Editing a minibinder against a HigA family antidote protein

The target is a bacterial addiction module antidote protein of the HigA family.

Target sequence: MSKQPKNPFHPGEMLLEEFLEPKGMTQAEFARQLGWTKARLNELIRGKRGITAESALDLADALGTSPKLWMNLQATYDLDRAISARNVA

Starting binder: MSERTRRAIEVLRRVARERDGTADELVAKARRELPGITLDELAERERSFGGGFSHDDLLATINGPAPEVDRLAAAKAFLRRAARFLEEEAA

Computed backbone of the complex, before any changes:
């Protein structure tokens, strides 16, 4: 992929790079901890699935964050994407 | 891409990936080390495209009463987002 949307920052990148990678935790291991399928977690990490309120609660429990953090990151992504689409698409 | 812009992107990404420090310390380090442009100047450019809401929202988390783990994650998101903005602007 040669072109990226302006400022697209998906919460799945945060999850992978700041929470899973530092602990050496695989997606399969973390999905088991959450009670999710590996596919559900992978879609979230790849930006193919958004964070719902239920997912935010699960992530908060597993990671020790607030659920609001994840909802805010999702909202930021949605707005950034929408604004980028209006300006360049 | 100018050398100054490349260095700015490198600073933002490196600071965002640091394993030690508080949210305030990471943001302060990025402000101190950025060559040639400030985070406030980047925010102003972003607002001209309609994107300032996301900048303000992340800063509100960083500066607010949220738990430190939240504030740190928000600071890292803030710096990564700034790096991507610079990268896209320079492309």
């Amino acid at each position: 992929m040669s072109k990226q949307p302006k400022n697209p920052f998906h919460p799945g990148e945060m999850l992978l790079e700041e929470f899973l990678e530092p602990k050496g935790m695989t997606q399969a291991e973390f999905a088991r901890q959450l009670g999710w399928t590996k596919a559900r977690l992978n879609e979230l990490i790849r930006g193919k699935r958004g964070i719902t309120a239920e997912s935010a609660l699960d992530l908060a429990d597993a990671l020790g964050t607030s659920p609001k953090l994840w909802m805010n990151l999702q909202a930021t992504y949605d707005l950034d994407r929408a604004i980028s689409a209006r300006n360049v698409a | 891409m100018s050398e100054r812009t490349r260095r700015a992107i490198e600073v933002l990404r490196r600071v965002a990936r640091e394993r030690d420090g508080t949210a305030d310390e990471l943001v302060a380090k990025a402000r101190r080390e950025l060559p040639g442009i400030t985070l406030d100047e980047l925010a102003e450019r972003e607002r001209s495209f309609g994107g300032g809401f996301s900048h303000d929202d992340l800063l509100a988390t960083i500066n607010g009463p949220a738990p430190e783990v939240d504030r740190l994650a928000a600071a890292k998101a803030f710096l990564r987002r700034a790096a991507r903005f610079l990268e896209e602007e320079a492309a």

All structures and binding outcomes here are computed, and none is measured.

Problem: The binder's Arg17 and Arg19 form salt bridges with target Glu17 and Glu18, its Phe53 grazes target Leu79, and its Asp70 hydrogen-bonds to target Ser66. Is a mutant with p.Arg17His, p.Arg19Trp, p.Phe53Met and p.Asp70Thr predicted to gain or lose affinity?

Solution: It is predicted to lose a great deal, so the starting binder remains the working design. No reliable pose emerges, perhaps because several charged contacts go at once.

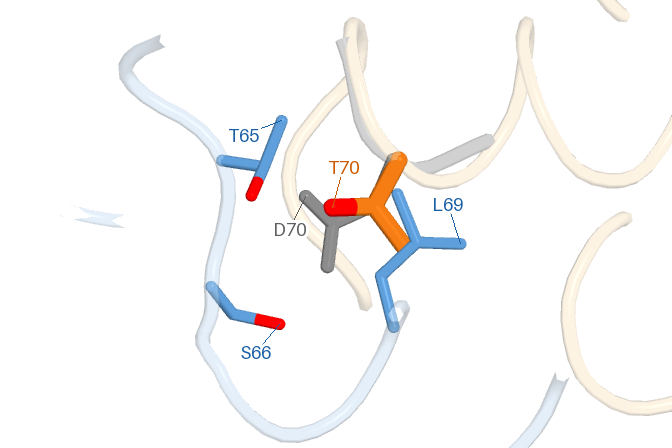
Edit p.Asp70Thr on the earlier pose, with the old side chain gray, the new orange, and target Thr65, Ser66 and Leu69 blue. These views use one predicted model apiece and draw its polar contacts as dashes; the description keeps to bonds found in a majority of the models.

Problem: Binder Phe53, in a loop, and Asp57, in helix 4, only brush target Leu79 and Thr76. Would p.Phe53His and p.Asp57His make the binder better?

Solution: Probably, by a wide margin, and both are kept. In a shifted pose, binder His53 hydrogen-bonds to target Asp80, while binder His57 rests against target Asn72, Leu73 and Thr76. Rings that can both pack and hydrogen-bond seem to suit this partly polar helix.

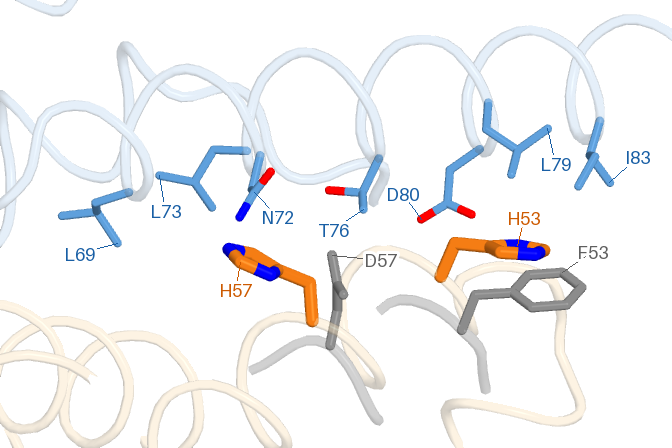
Edits p.Phe53His and p.Asp57His on the new pose, near target Asn72, Thr76 and Asp80.

Problem: Binder Phe49 has no lasting contact, while its Ser54 meets target Phe9 and Asp80. In helix 5, its Arg80 pairs with target Glu17 and Glu18, and its Arg81 touches target Asn7 and Phe9. What verdict would you give p.Phe49Leu, p.Ser54Tyr, p.Arg80Asn and p.Arg81Asn?

Solution: Very unfavourable; predicted binding plunges. Binder Tyr54 reaches target Pro8 and Leu73, but binder Asn80 manages only a hydrogen bond to target Glu18. The short, neutral asparagines probably cannot replace arginine's reach and charge.

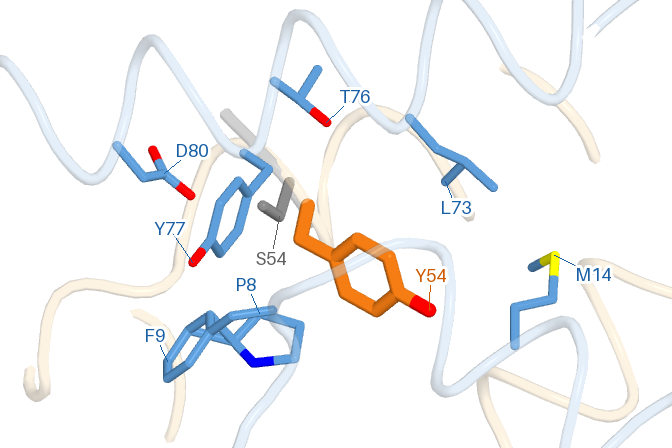
Edit p.Ser54Tyr near target Pro8, Phe9, Leu73 and Asp80.

Problem: Binder Asp70 hydrogen-bonds to the backbone and side chain of target Ser66, and binder Arg80 bridges to target Glu17 and Glu18. Assume p.Asp70His and p.Arg80Asn are introduced. Is binding predicted to drop?

Solution: Yes, it is predicted to drop steeply, with no trustworthy pose. Helix 5 plausibly loses its polar anchoring, though the edits cannot be judged separately.

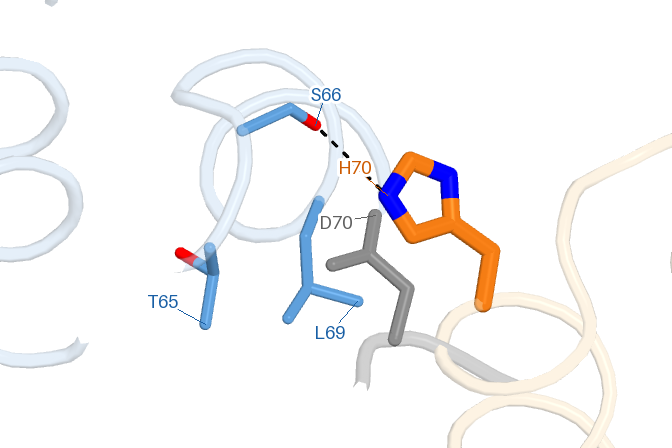
Edit p.Asp70His near target Thr65, Ser66 and Leu69.

Problem: Binder His53 and Ser54 hydrogen-bond to target Asp80, and binder Ala77 and Arg81 lie against target Phe9. What affinity change is expected from p.His53Asn, p.Ser54Met, p.Ala77Phe and p.Arg81Lys?

Solution: Essentially none is expected, and the edits are dropped. Binder Asn53 still bonds to target Asp80, and binder Lys81 stays on target Phe9. Binder Met54 covers target Leu73, Thr76 and Tyr77, while binder Phe77 meets target Glu13 and Met14. New packing may offset lost hydrogen bonds.

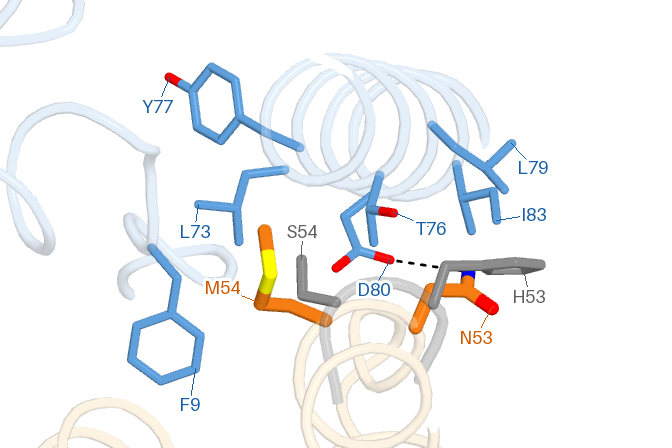
Edits p.Ser54Met and p.His53Asn near target Leu73, Thr76 and Asp80.

Problem: Binder Phe49 has no steady partner, its Ser54 meets target Phe9 and Asp80, and its Arg80 and Arg84 engage the target's acidic patch of Glu13, Glu17 and Glu18. Assess whether p.Phe49Asn, p.Ser54Thr, p.Arg80Val and p.Arg84Val are predicted to raise or lower affinity.

Solution: They are predicted to lower it greatly. Binder Thr54 bonds to target Thr76 and Asp80, but valines cannot form salt bridges, a loss that probably matters most at binder position 80.

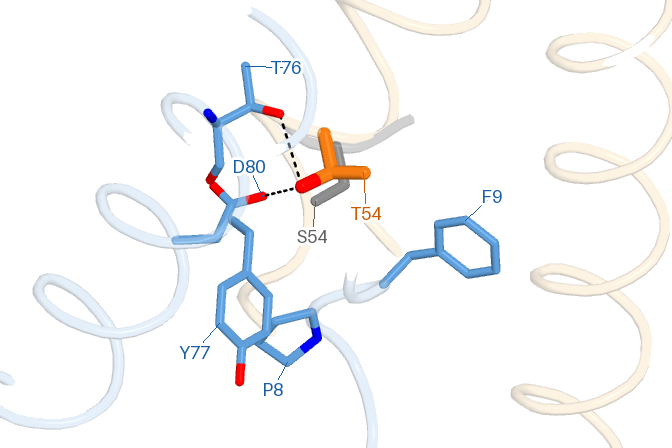
Edit p.Ser54Thr near target Phe9, Thr76 and Asp80.

Problem: Binder His53 and Ser54 bond to target Asp80, its Leu59 has no regular contact, and its Val69 sits against target Phe19, Gly64 and Thr65. Would p.His53Asn, p.Ser54Leu, p.Leu59Arg and p.Val69Lys improve the binder?

Solution: Probably not; it looks worse. The binder's backbone stops bonding to target Asp80, and its Lys69 leaves target Phe19 and lies near target Lys23. Lost bonds and charge repulsion may both contribute.

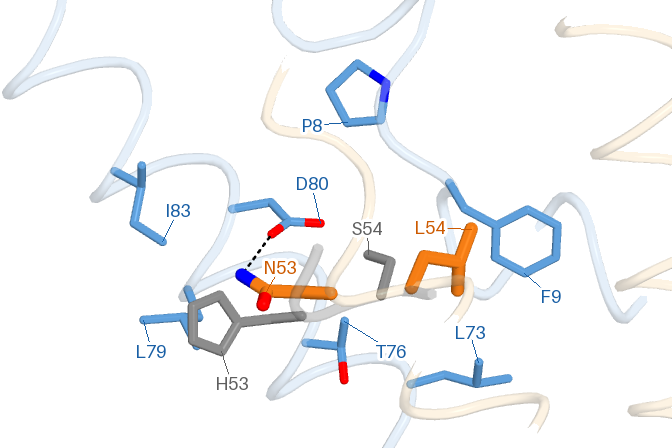
Edits p.Ser54Leu and p.His53Asn near target Phe9, Thr76 and Asp80.

Problem: Binder Arg17, Asp40 and Phe85 now lack stable contacts, and its loop residue Gly52 skims target Asp80. What is your verdict on p.Arg17Glu, p.Asp40Glu, p.Gly52Ser and p.Phe85Leu?

Solution: Favourable; predicted binding goes up, and this becomes the working design. Binder Ser52 hydrogen-bonds to target Asp80, while binder Arg81 and Arg84 gain salt bridges to target Glu13 and Glu17, respectively. These polar contacts may explain the gain, though no edit is isolated.

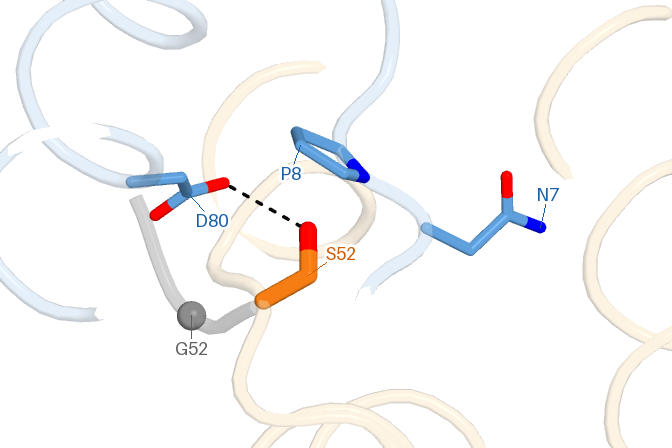
Edit p.Gly52Ser near target Asn7, Pro8 and Asp80.

Problem: Binder Val69 touches target Phe19 and Thr65, and binder Asp70 holds target Ser66 and Leu69. With p.Val69Phe and p.Asp70Gly, is binding predicted to drop?

Solution: Yes, a large drop is predicted. Binder Phe69 lies on target Leu63 and Gly64, the pose moves, and binder Ser52 and His53 lose their bonds to target Asp80. Adding bulk while removing the carboxylate probably unseats helix 5.

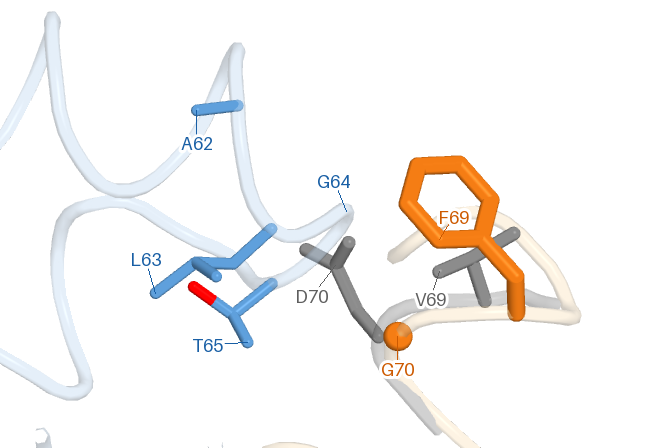
Edits p.Val69Phe and p.Asp70Gly on the new pose, near target Leu63, Gly64 and Thr65.

Problem: Binder Arg32, Ser48 and Phe49 make no persistent contact, and its Lys76 grazes target Glu18. What is the expected affinity change for p.Arg32Glu, p.Ser48Glu, p.Phe49Arg and p.Lys76Arg?

Solution: None to speak of is predicted, so the working design stands. Binder Arg49 and Arg76 merely brush target Lys6 and Glu18, suggesting these positions are peripheral.

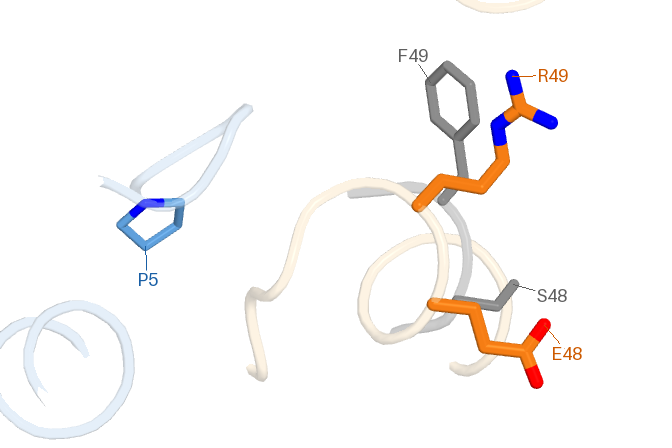
Edits p.Phe49Arg and p.Ser48Glu with target Pro5.

Problem: Binder Ser48 and Phe49 lack partners, its Arg81 contacts target Asn7, Phe9 and Glu13, and its Arg84 pairs with target Glu13 and Glu17. Is a mutant with p.Ser48Thr, p.Phe49Thr, p.Arg81Val and p.Arg84Lys expected to gain or lose affinity?

Solution: It is expected to lose heavily. Binder Lys84 retains target Glu13, but binder Val81 keeps only target Phe9. Losing the long, positive side chain at binder position 81 is a plausible cause.

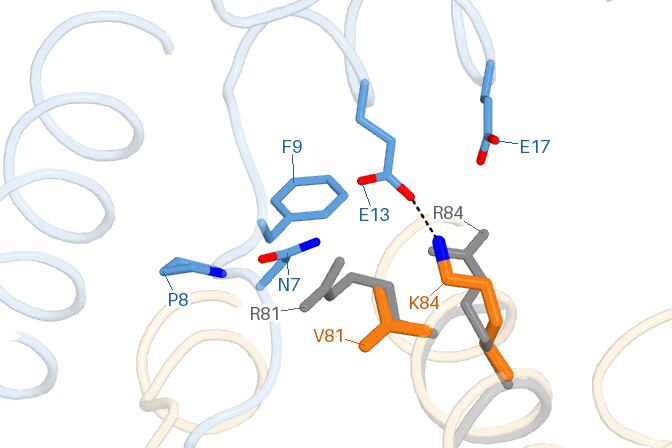
Edits p.Arg81Val and p.Arg84Lys near target Phe9, Glu13 and Glu17.

Problem: Binder Phe49 has no firm contact, its Ala74 skims target Met14, and its Arg80 and Arg84 bridge to the acidic patch. Would p.Phe49Leu, p.Ala74Leu, p.Arg80Ser and p.Arg84Ile make it better?

Solution: Probably not; it looks much worse. Binder Leu74 reaches target Leu69, but the replaced arginines' salt bridges vanish and the pose shifts. Extra hydrophobic contact apparently cannot compensate.

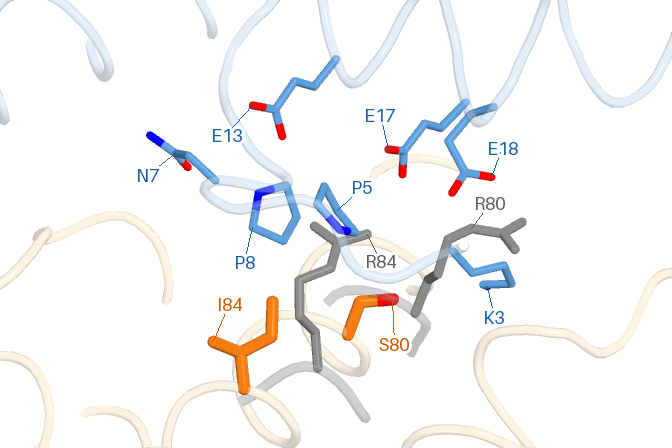
Edits p.Arg84Ile and p.Arg80Ser near target Glu13, Glu17 and Glu18.

Problem: Binder Leu58 rests on target Phe9, its Asp70 bonds to target Ser66, and its Ala74 and Lys76 graze target Met14 and Glu18. Assuming p.Leu58Val, p.Asp70Tyr, p.Ala74Glu and p.Lys76Glu, is binding predicted to drop?

Solution: Yes, it is predicted to fall sharply. Without a dependable pose the reason is conjecture, but the mutant loses the aspartate and adds negative charge near an acidic surface.

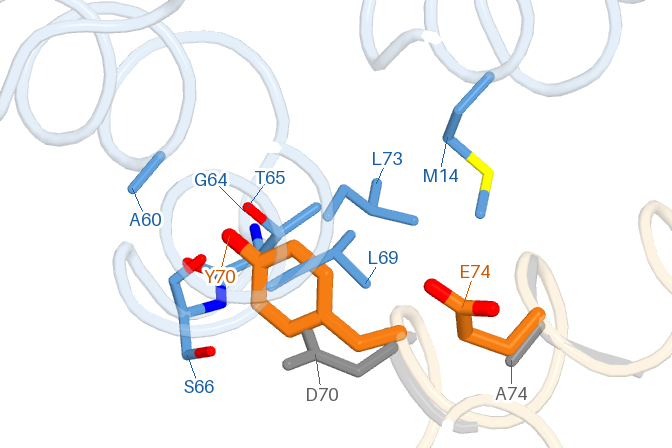
Edits p.Asp70Tyr and p.Ala74Glu on the earlier pose, near target Met14, Ser66 and Leu69.

Problem: Binder Ser48 and Phe49 lack partners, its Gly50 brushes target Gln4 through Asn7, and its Arg84 bridges to target Glu13 and Glu17. What affinity change is expected from p.Ser48Arg, p.Phe49Tyr, p.Gly50Ser and p.Arg84Glu?

Solution: Predicted affinity stays about level, and nothing is kept. Binder Ser50 meets target Lys6, while binder Glu84 faces the target's glutamates. The contacts do not explain this tolerance of like charges, but binder Arg84 appears dispensable here.

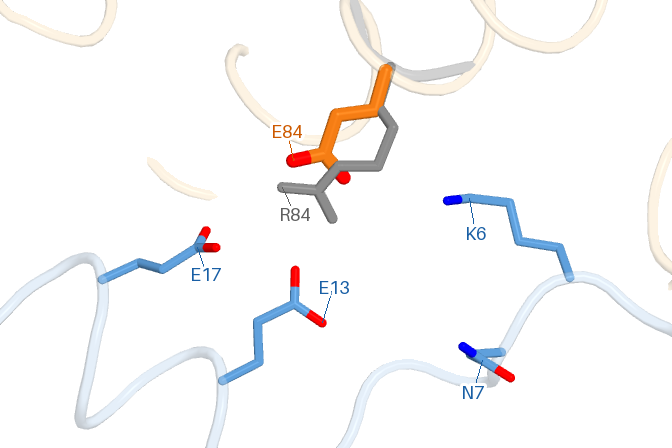
Edit p.Arg84Glu near target Glu13 and Glu17.

Problem: Binder His53 bonds to target Asp80, its Val69 touches target Phe19, its Arg81 contacts target Asn7, Phe9 and Glu13, and its Ala82 lacks a partner. How would you judge p.His53Thr, p.Val69Arg, p.Arg81Ala and p.Ala82Ile?

Solution: Strongly unfavourable for predicted binding. Binder Thr53 retains target Asp80, but binder Ala81 loses its hold and binder Arg69 approaches the similarly charged target Lys23. Either could be costly.

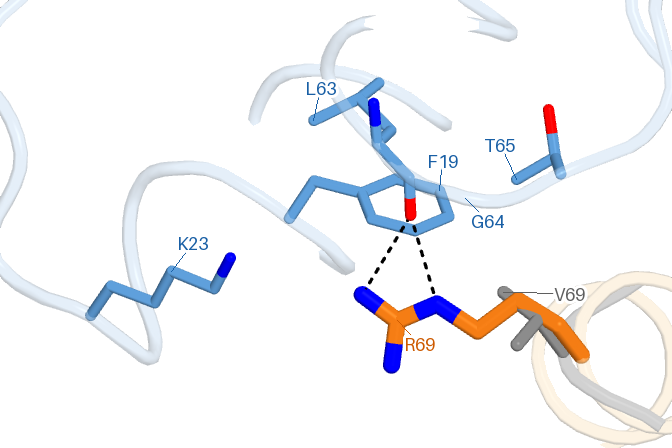
Edit p.Val69Arg near target Phe19, Lys23 and Thr65.

Problem: Binder Gly51 skims target Pro5 and Asp80, its Ala73 nestles against target Met14 and Phe19, and its Arg80 and Arg84 engage the acidic patch. Given p.Gly51Ser, p.Ala73Lys, p.Arg80Asp and p.Arg84Ser, is binding predicted to drop?

Solution: Yes, the predicted drop is severe, and the pose is uncertain. Lysine may crowd a hydrophobic spot, while aspartate would repel the target's glutamates.

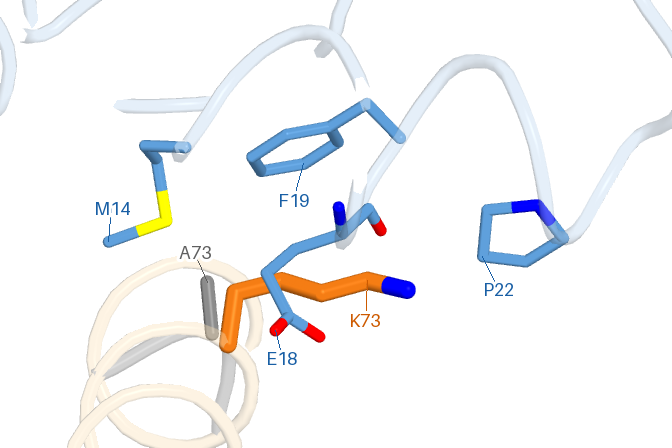
Edit p.Ala73Lys on the earlier pose, near target Met14 and Phe19.

Problem: Binder Ser52 and His53 bond to target Asp80, its Ser54 touches target Phe9, and its Arg84 pairs with target Glu13 and Glu17. What affinity change do you expect from p.Ser52Tyr, p.His53Tyr, p.Ser54Leu and p.Arg84Asn?

Solution: A large decrease is predicted. Binder Leu54 keeps target Phe9, but binder Asn84 disengages and neither tyrosine bonds to target Asp80. Their bulk may keep the loop from settling.

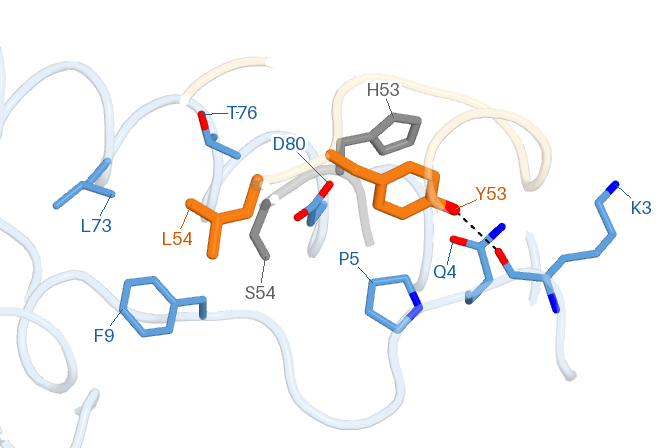
Edits p.His53Tyr and p.Ser54Leu near target Phe9, Thr76 and Asp80.

Problem: Binder Gly50 and Glu88 brush target Asn7, its Lys76 grazes target Glu18, and its Arg80 bridges to target Glu17 and Glu18. Assess whether p.Gly50Tyr, p.Lys76Asn, p.Arg80Lys and p.Glu88His are predicted to raise or lower affinity.

Solution: They are predicted to raise it, and all join the working design. Binder Tyr50 lies against target Pro5 and Asn7. Binder Lys80 bonds to the backbone of target Glu17 and keeps the salt bridge to target Glu18, which binder Arg19 now also engages. Added packing with the charge at binder position 80 preserved may explain the gain.

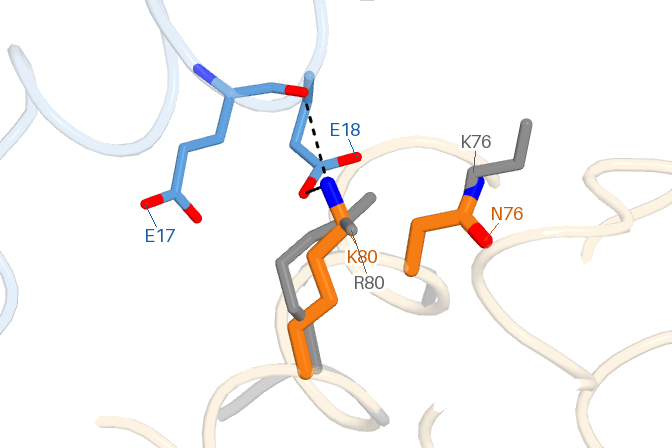
Edits p.Arg80Lys and p.Lys76Asn near target Glu17 and Glu18.

Problem: Binder Tyr50 covers target Pro5 and Asn7, while its Ser52, His53 and Arg84 engage target Asn7, Asp80 and Glu13, respectively. Would p.Tyr50His, p.Ser52His, p.His53Lys and p.Arg84Gln improve the binder?

Solution: Probably not; it looks worse. Binder His50 moves to target Lys6, binder Lys53 holds target Asp80 by backbone alone, and binder Gln84 forms no salt bridge. New bonds from binder His52 to target Asp80 and Ser84 apparently fall short of compensating.

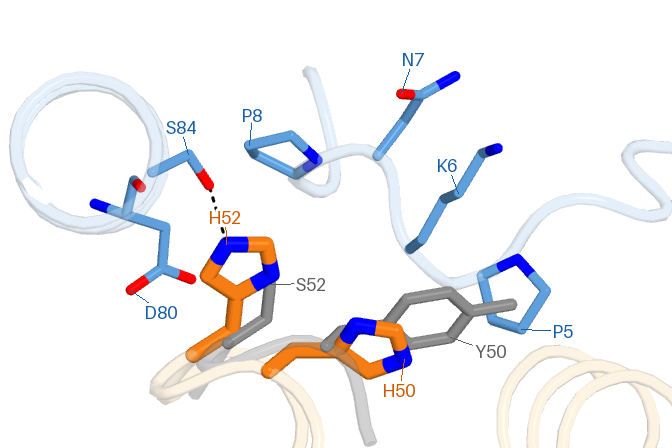
Edits p.Ser52His and p.Tyr50His near target Lys6, Asp80 and Ser84.

The best design overall, predicted to be far better than the start, carries p.Arg17Glu, p.Asp40Glu, p.Gly50Tyr, p.Gly52Ser, p.Phe53His, p.Asp57His, p.Lys76Asn, p.Arg80Lys, p.Phe85Leu and p.Glu88His.

Final binder: MSERTRRAIEVLRRVAEERDGTADELVAKARRELPGITLEELAERERSFYGSHSHDHLLATINGPAPEVDRLAAANAFLKRAARLLEHEAA

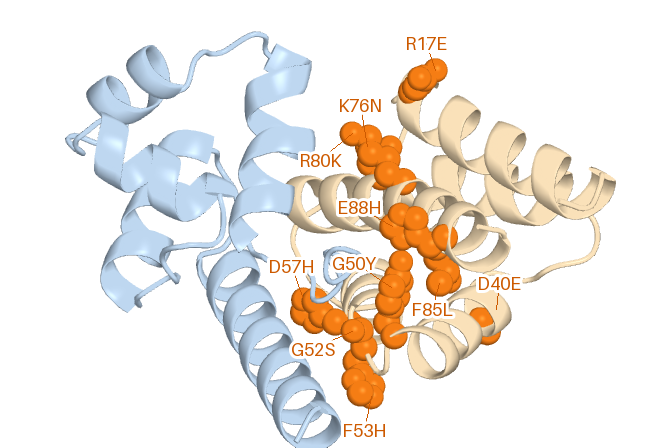
The final complex, with the target pale blue, the binder pale orange and side chains changed from the start as orange spheres.

Every mutant combines edits, so the needs of single positions are inferred. On binder helix 5, the predictions favour aspartate at 70 for target Ser66, lysine or arginine at 80 for target Glu17 and Glu18, and a long, positive side chain at 81 over target Phe9. Compact hydrophobic residues at binder positions 69 and 73 suit target Phe19, while the charge at binder position 84 seems less important.

Elsewhere, they favour a binder loop that hydrogen-bonds to target Asp80, with histidine or perhaps asparagine at 53, along with binder His57 against target Asn72 and Thr76 and binder Tyr50 against target Pro5 and Asn7. They disfavour replacing binder Asp70, removing the binder's positive charge at 80 or 81, adding one at 69 or 73, and crowding its positions 52 and 53 with tyrosines.